Nanobody mutations against a Micromonosporaceae DUF1508 protein

The starting design is a nanobody (VHH) that lies against a helix and neighbouring loops of a DUF1508 domain-containing protein from Micromonosporaceae. Every structure and binding outcome described here is a computational prediction, not a measurement.

Target (possibly one domain of the protein): MIRFEARQDGSGRWRLVSRTRAGADVLAHEAGTPDLLPWRQAVEWLRRGGGEVEVVGTPVEHFHWVLHAADGTVVAESPAVHRDPAVCRIAFTNAERAARTVFGGLREPQASGGRLTRHPARLS

Starting nanobody: EVQLQASGGGFVQPGGSLRLSCAASGATSDDYVMGWFRQAPGKEREFVSAIVIGSRTIHYYADSVKGRFTISRDNSKNTVYLQMNSLRAEDTATYYCAWDDAYGGFSESAYWGQGTQVTVSS

In silico complex, binder last:
Amino acid sequence: MIRFEARQDGSGRWRLVSRTRAGADVLAHEAGTPDLLPWRQAVEWLRRGGGEVEVVGTPVEHFHWVLHAADGTVVAESPAVHRDPAVCRIAFTNAERAARTVFGGLREPQASGGRLTRHPARLS
Amino acid sequence: EVQLQASGGGFVQPGGSLRLSCAASGATSDDYVMGWFRQAPGKEREFVSAIVIGSRTIHYYADSVKGRFTISRDNSKNTVYLQMNSLRAEDTATYYCAWDDAYGGFSESAYWGQGTQVTVSS
Repeated sequence: MIRFEARQDGSGRWRLVSRTRAGADVLAHEAGTPDLLPWRQAVEWLRRGGGEVEVVGTPVEHFHWVLHAADGTVVAESPAVHRDPAVCRIAFTNAERAARTVFGGLREPQASGGRLTRHPARLS
Repeated sequence: EVQLQASGGGFVQPGGSLRLSCAASGATSDDYVMGWFRQAPGKEREFVSAIVIGSRTIHYYADSVKGRFTISRDNSKNTVYLQMNSLRAEDTATYYCAWDDAYGGFSESAYWGQGTQVTVSS
């Protein structure tokens, strides 16, 4: 089960969480910068794509991904839990899918007639 | 509960080929990742290859195996294969299959098989 958690105090703190048999895995969270976007804006980059992902770290310190908006602003990150950069890229792909699952209707609050299931995932 | 059965390991000369298989039982999710990791004696477990299953199928490879290894899936079964060609001594390791239905990609919630030994030696 995928859950979205955001603080309602305007801080811009949020996380996208997968609940599993082992507890909870944090898939994505707010950027580690002091100048945070509102969470809806940050999550939209993860859901729609068009940003640029960077895998950061080493095998010893582990890897995390950092997502940049088109203007270079850091909009989202993952925890540094992956020992391999390819596994970290897989984790980013899954975070995108999770965001599309949870927020599929946010960009279309029914301005276009309410077909919620016309995601890119239906093209294949 | 997912259970994984890996097989296909063995002894092979450098330049040879092997095919590993991993069958997952008890898995019911339509969206998942399966993959292969390996661990040589005295070394950390390392990523080899993965296949992401969902509306699209995506294949991943560690740089050290690209062009030599191919991951594939039996469409009728929860079984993945790793075709290993042009094997080298440094490919000697215990190969572990992993399955994860979490969106985190082989997180702490992943299921692991007991492994199958691959030995590349002349």

Numbering is sequential along each chain, not by an antibody scheme. The binder's framework residues F37, F47 and Y60 cover the target from D84 to T93, and its E44 pairs with target R83. Binder D31, in CDR1, rests against target R97. In CDR3, Y103 lies among target I2, L27, N94, R97 and A98, S107 hydrogen-bonds to target D25, and positions 109 to 111 run past target R21.

Each variant is made from, and compared with, the template: the best design so far. Mutations are always in the binder.

1. S to F at position 29 changes a CDR1 residue with no consistent target contact. Predicted binding is stronger, and this variant becomes the template. F29 also stays clear of the target, and the links from E44 to target R83 and from A110 to target R21 are lost, so the contacts do not explain the gain.

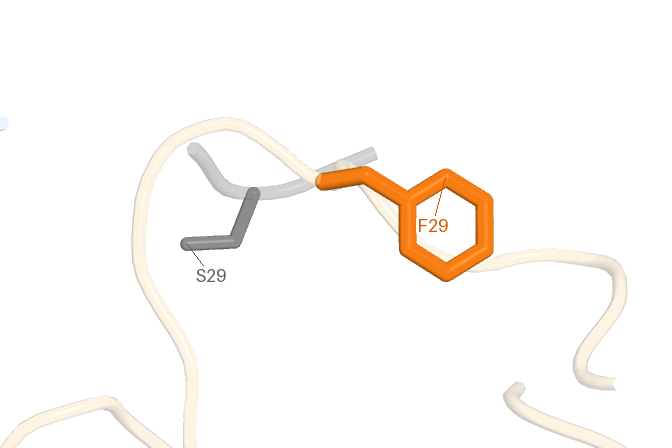
S to F at position 29, with the old binder overlaid on the new pose and no target residue near enough to draw; close-ups show old side chains in gray, new ones in orange and target residues in blue. The close-ups each come from a single predicted structure, whose polar contacts are dashed; some don't hold up in repeat predictions, and the text doesn't count them.

2. D to N at position 31 is paired with Y to W at position 103. D31 has no stable contact in this template, while Y103 sits in its pocket and hydrogen-bonds through its backbone to target N94. The pair is predicted to be severely damaging. No reliable pose emerges; tryptophan may fit the pocket poorly, but the two effects cannot be separated.

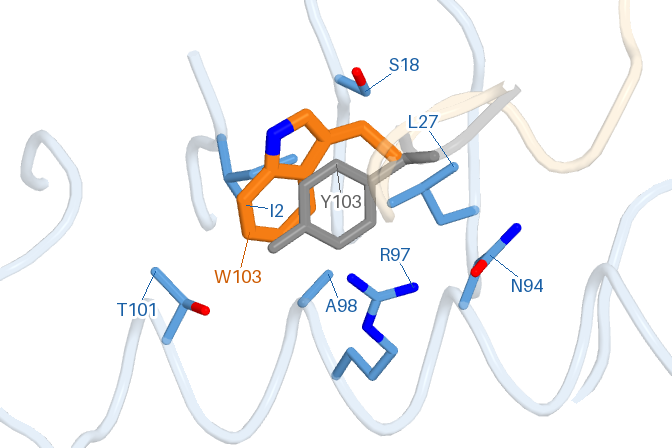
Y to W at position 103, with target I2, L27, N94, R97 and A98.

3. A to D at position 102 and G to I at position 105 alter CDR3, where A102 grazes target N94 and R97, and G105 grazes target V87. Together they are predicted to be advantageous, and both enter the template. D102 forms a salt bridge with R97, and I105 lies against V87 and A91. Binder D101 gains contact with target R21, while Y103 leaves L27. Charge pairing and added hydrophobic contact are both plausible causes.

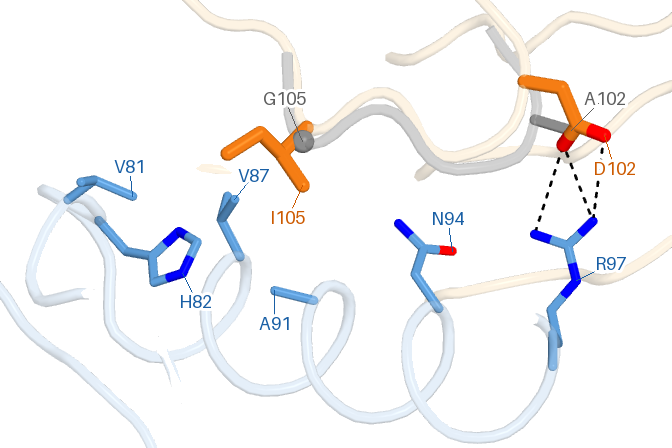
A to D at position 102 and G to I at position 105, with target V87, A91, N94 and R97.

4. D to Y at position 31 replaces an aspartate that has no lasting hold on the target. Predicted binding is weaker. Y31 finds no partner either, and the pose moves. Binder G104 gains a backbone hydrogen bond to target N94, but F47 loses one to target D84, and D100 loses a salt bridge with target R21. The cost seems indirect.

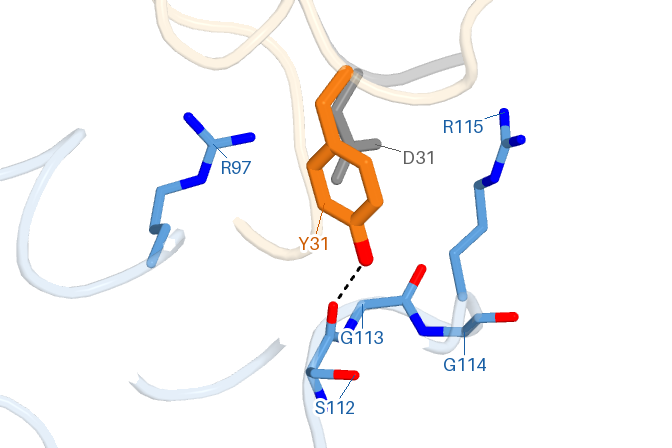
D to Y at position 31, with the old binder overlaid on the new pose, near target R97 and S112 to R115.

5. Y to E at position 103 comes with S to T at position 109. Y103 occupies its pocket, now also hydrogen-bonding to target T101, and the S109 backbone bonds to target R21. Predicted binding is far weaker, and the complex cannot be placed with confidence. A charge in the partly hydrophobic pocket is a likely problem, though threonine may contribute.

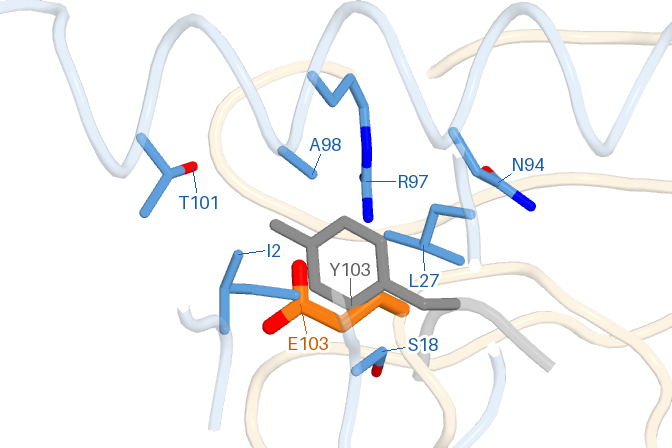
Y to E at position 103, with target I2, N94, R97, A98 and T101.

6. D to P at position 101 changes a CDR3 residue that meets target R21 through a salt bridge and a hydrogen bond to the arginine's backbone. The mutation is predicted to be damaging. In a shifted pose, P101 only brushes target R122, and binder D100 also loses R21. New contacts from binder D31 and Y60 apparently do not compensate. Proline lacks the charge to hold R21 and may also constrain the loop.

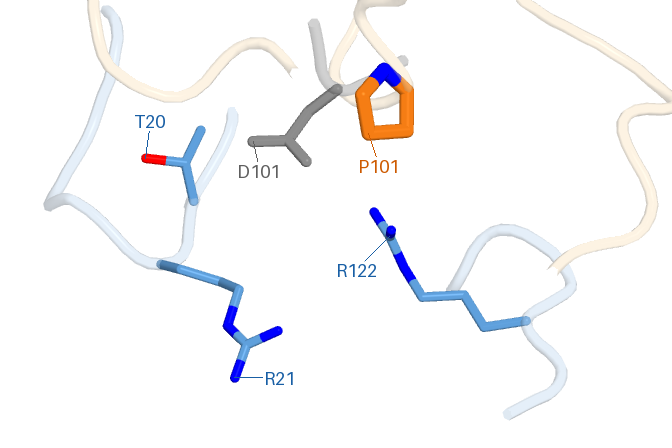
D to P at position 101, with target T20, R21 and R122.

7. Y to M at position 103 and I to Q at position 105 replace the ring between target I2 and A98 and the side chain resting on target V87 and A91. Predicted binding becomes much weaker, with no trustworthy pose. Losing the ring, making a hydrophobic contact polar, or both could be responsible.

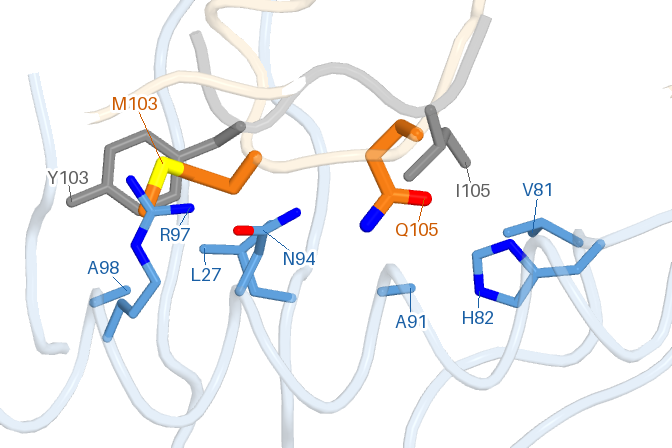
Y to M at position 103 and I to Q at position 105, with target A91, N94, R97 and A98.

8. Y to H at position 111 alters the end of CDR3, where tyrosine leans on target R21. This variant has weaker predicted binding. H111 hydrogen-bonds to R21, and amid other rearrangements binder I58 loses target R97. The larger tyrosine ring probably makes a better surface for arginine to lie against.

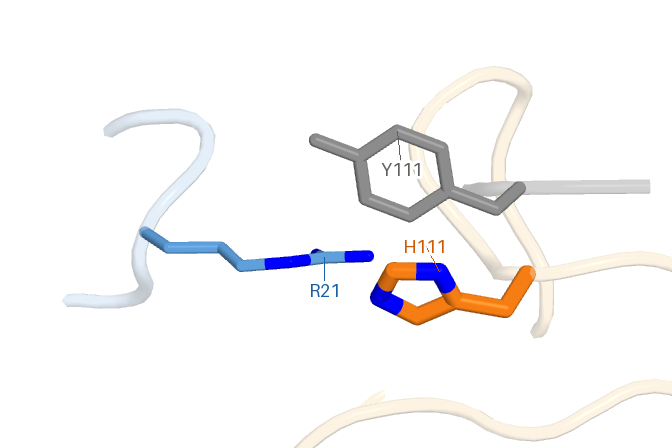
Y to H at position 111, with target R21.

9. I to Y at position 58 changes a CDR2 residue touching target R97. The mutation is predicted to be advantageous and is carried forward. Y58 reaches both T93 and R97, while binder Y60 gains contact with target R89 and a hydrogen bond to T93. Broader coverage of the helix may outweigh the loss of the F47 hydrogen bond to target D84 and the D100 salt bridge with target R21.

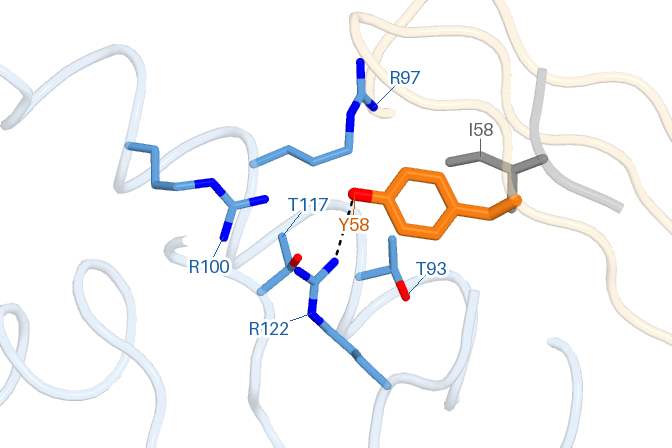
I to Y at position 58, with target T93, R97 and R100.

10. Y to L at position 103 accompanies F to Y at position 106. Y103 fills its usual pocket, and F106 lightly touches target V87 and I90. The combination is predicted to be very damaging, leaving the pose uncertain. Leucine lacks both ring and hydroxyl, while the added hydroxyl at 106 may suit its nonpolar neighbours poorly.

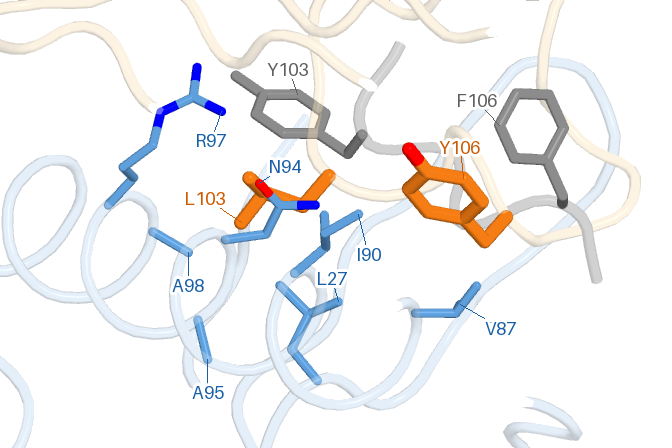
Y to L at position 103 and F to Y at position 106, with target V87, I90, N94, R97 and A98.

11. Y to V at position 103 is combined with A to R at position 110. The tyrosine bonds to target T101 from its pocket, and the A110 backbone bonds to target R21. Predicted binding is far weaker. No dependable pose is found; valine may underfill the pocket, and the new arginine could repel R21.

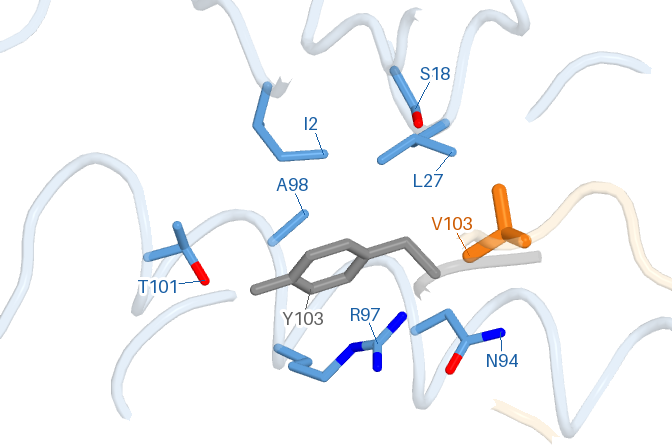
Y to V at position 103, with target I2, N94, R97, A98 and T101.

12. Y to D at position 111 replaces a tyrosine that both lies against target R21 and hydrogen-bonds to it in this template. The result is weaker predicted binding. D111 forms a salt bridge with R21, but binder A110 loses its backbone bond to that residue. Opposite charge appears not to make up for the ring.

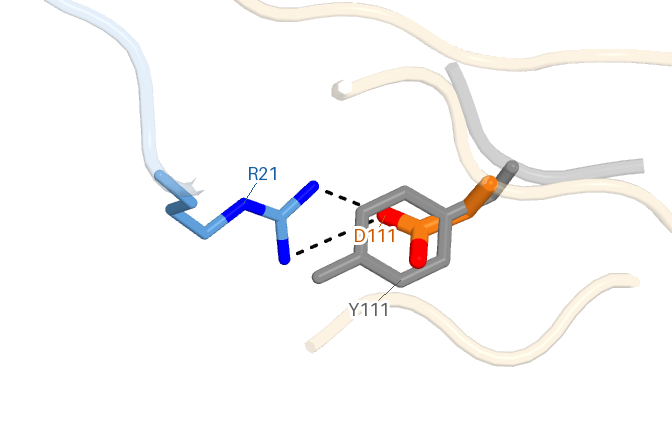
Y to D at position 111, with target R21.

13. Y to V at position 103, alone this time, changes the side chain contacting target I2, N94, R97, A98 and T101. It is predicted to be severely damaging, and again the binder has no reliable placement. This mutation is thus enough to account for variant 11. Together with the other replacements, it suggests that the pocket depends on tyrosine's shape and hydroxyl.

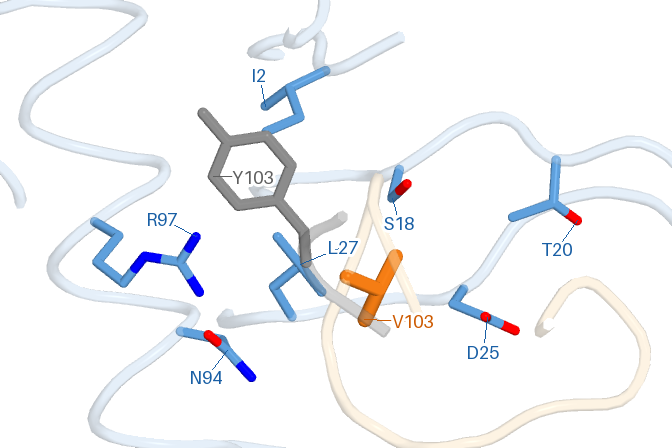
Y to V at position 103, with target I2, L27, N94 and R97.

14. D to E at position 100 comes with S to G at position 109. D100 sits near the like-charged target D25, and S109 touches target T20 while its backbone bonds to R21. Predicted binding is stronger, so both join the template. E100 remains near D25, G109 keeps the backbone bond, and Y111 loses its hydrogen bond to R21. The contacts offer no clear explanation, although glycine might ease the loop's shape.

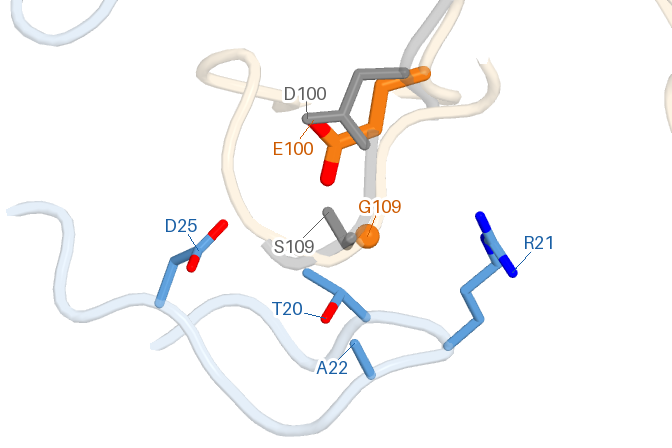
D to E at position 100 and S to G at position 109, with target T20, R21, A22 and D25.

15. G to V at position 109 and Y to Q at position 111 change two residues that meet target R21, by backbone and ring respectively. The pair is predicted to be damaging. The pose shifts, and neither new residue keeps a stable contact. Either valine's bulk or the missing ring could release R21.

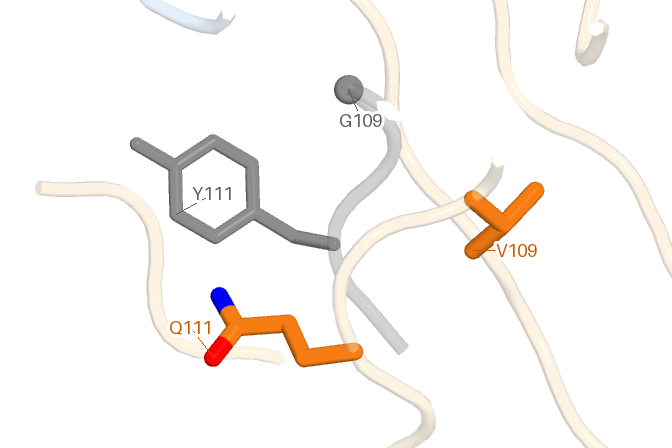
G to V at position 109 and Y to Q at position 111, with the old binder overlaid on the new pose and no target residue within drawing range.

16. Y to D at position 111 is tried on the newer template, where the ring still rests on target R21. Predicted binding is much weaker. The salt bridge forms as in variant 12, but now both G109 and A110 lose their backbone bonds to R21. The tyrosine may help position the arginine for those bonds.

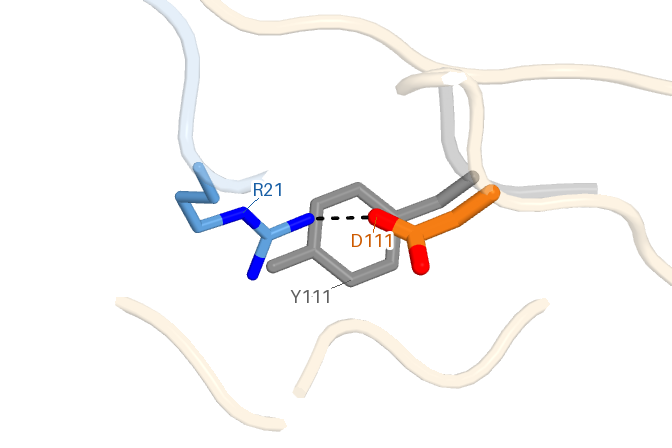
Y to D at position 111, beside target R21.

17. Y to N at position 103 is paired with G to E at position 104. Y103 holds its pocket, and the G104 backbone bonds to target N94. These mutations are predicted to be highly damaging, and no convincing pose results. Losing the tyrosine may suffice, so the effect of glutamate is unknown.

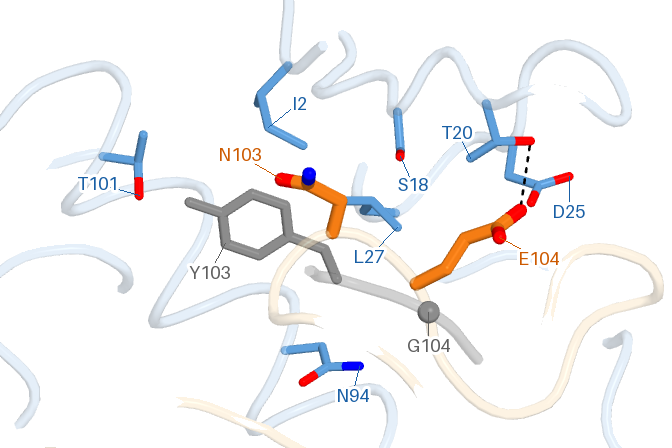
Y to N at position 103 and G to E at position 104, with target I2, L27, N94 and T101.

The best design is variant 14, which carries F29, Y58, E100, D102, I105 and G109. Its predicted binding is far stronger than that of the starting design, and its interface is modelled with confidence.

Final nanobody: EVQLQASGGGFVQPGGSLRLSCAASGATFDDYVMGWFRQAPGKEREFVSAIVIGSRTYHYYADSVKGRFTISRDNSKNTVYLQMNSLRAEDTATYYCAWEDDYGIFSEGAYWGQGTQVTVSS

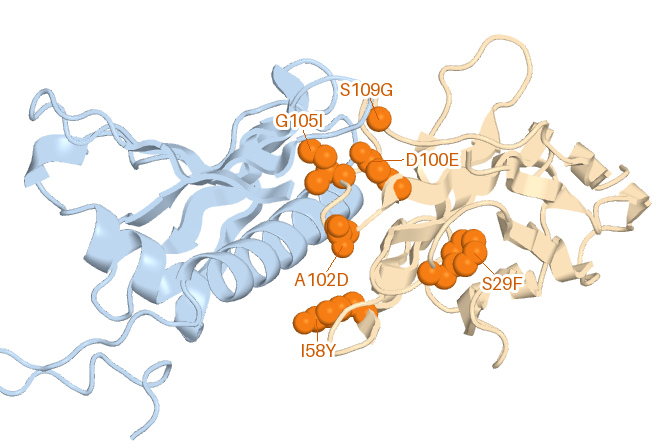
The whole final complex, with the target in pale blue, the binder in pale orange and side chains that differ from the start as orange spheres.

For this target, the predictions favor tyrosine at binder position 103, set among target I2, N94, R97 and A98 and bonded to T101. They also favor aromatic cover of the helix from binder F47, Y58 and Y60. The pairing of D102 and I105 is favored too: in the final model D102 makes a backbone bond to target R97, and I105 contacts target D25, H82 and A91. Acidic binder residues meet the target's arginines, D31 with R97 and E44 with R83.

Target R21 appears best served by a tyrosine at binder position 111 and backbone bonds from small residues at 109 and 110. The predictions argue against replacing Y103, placing proline at 101 or tyrosine at 31, and trading Y111 for histidine or aspartate, even when the trade creates a salt bridge.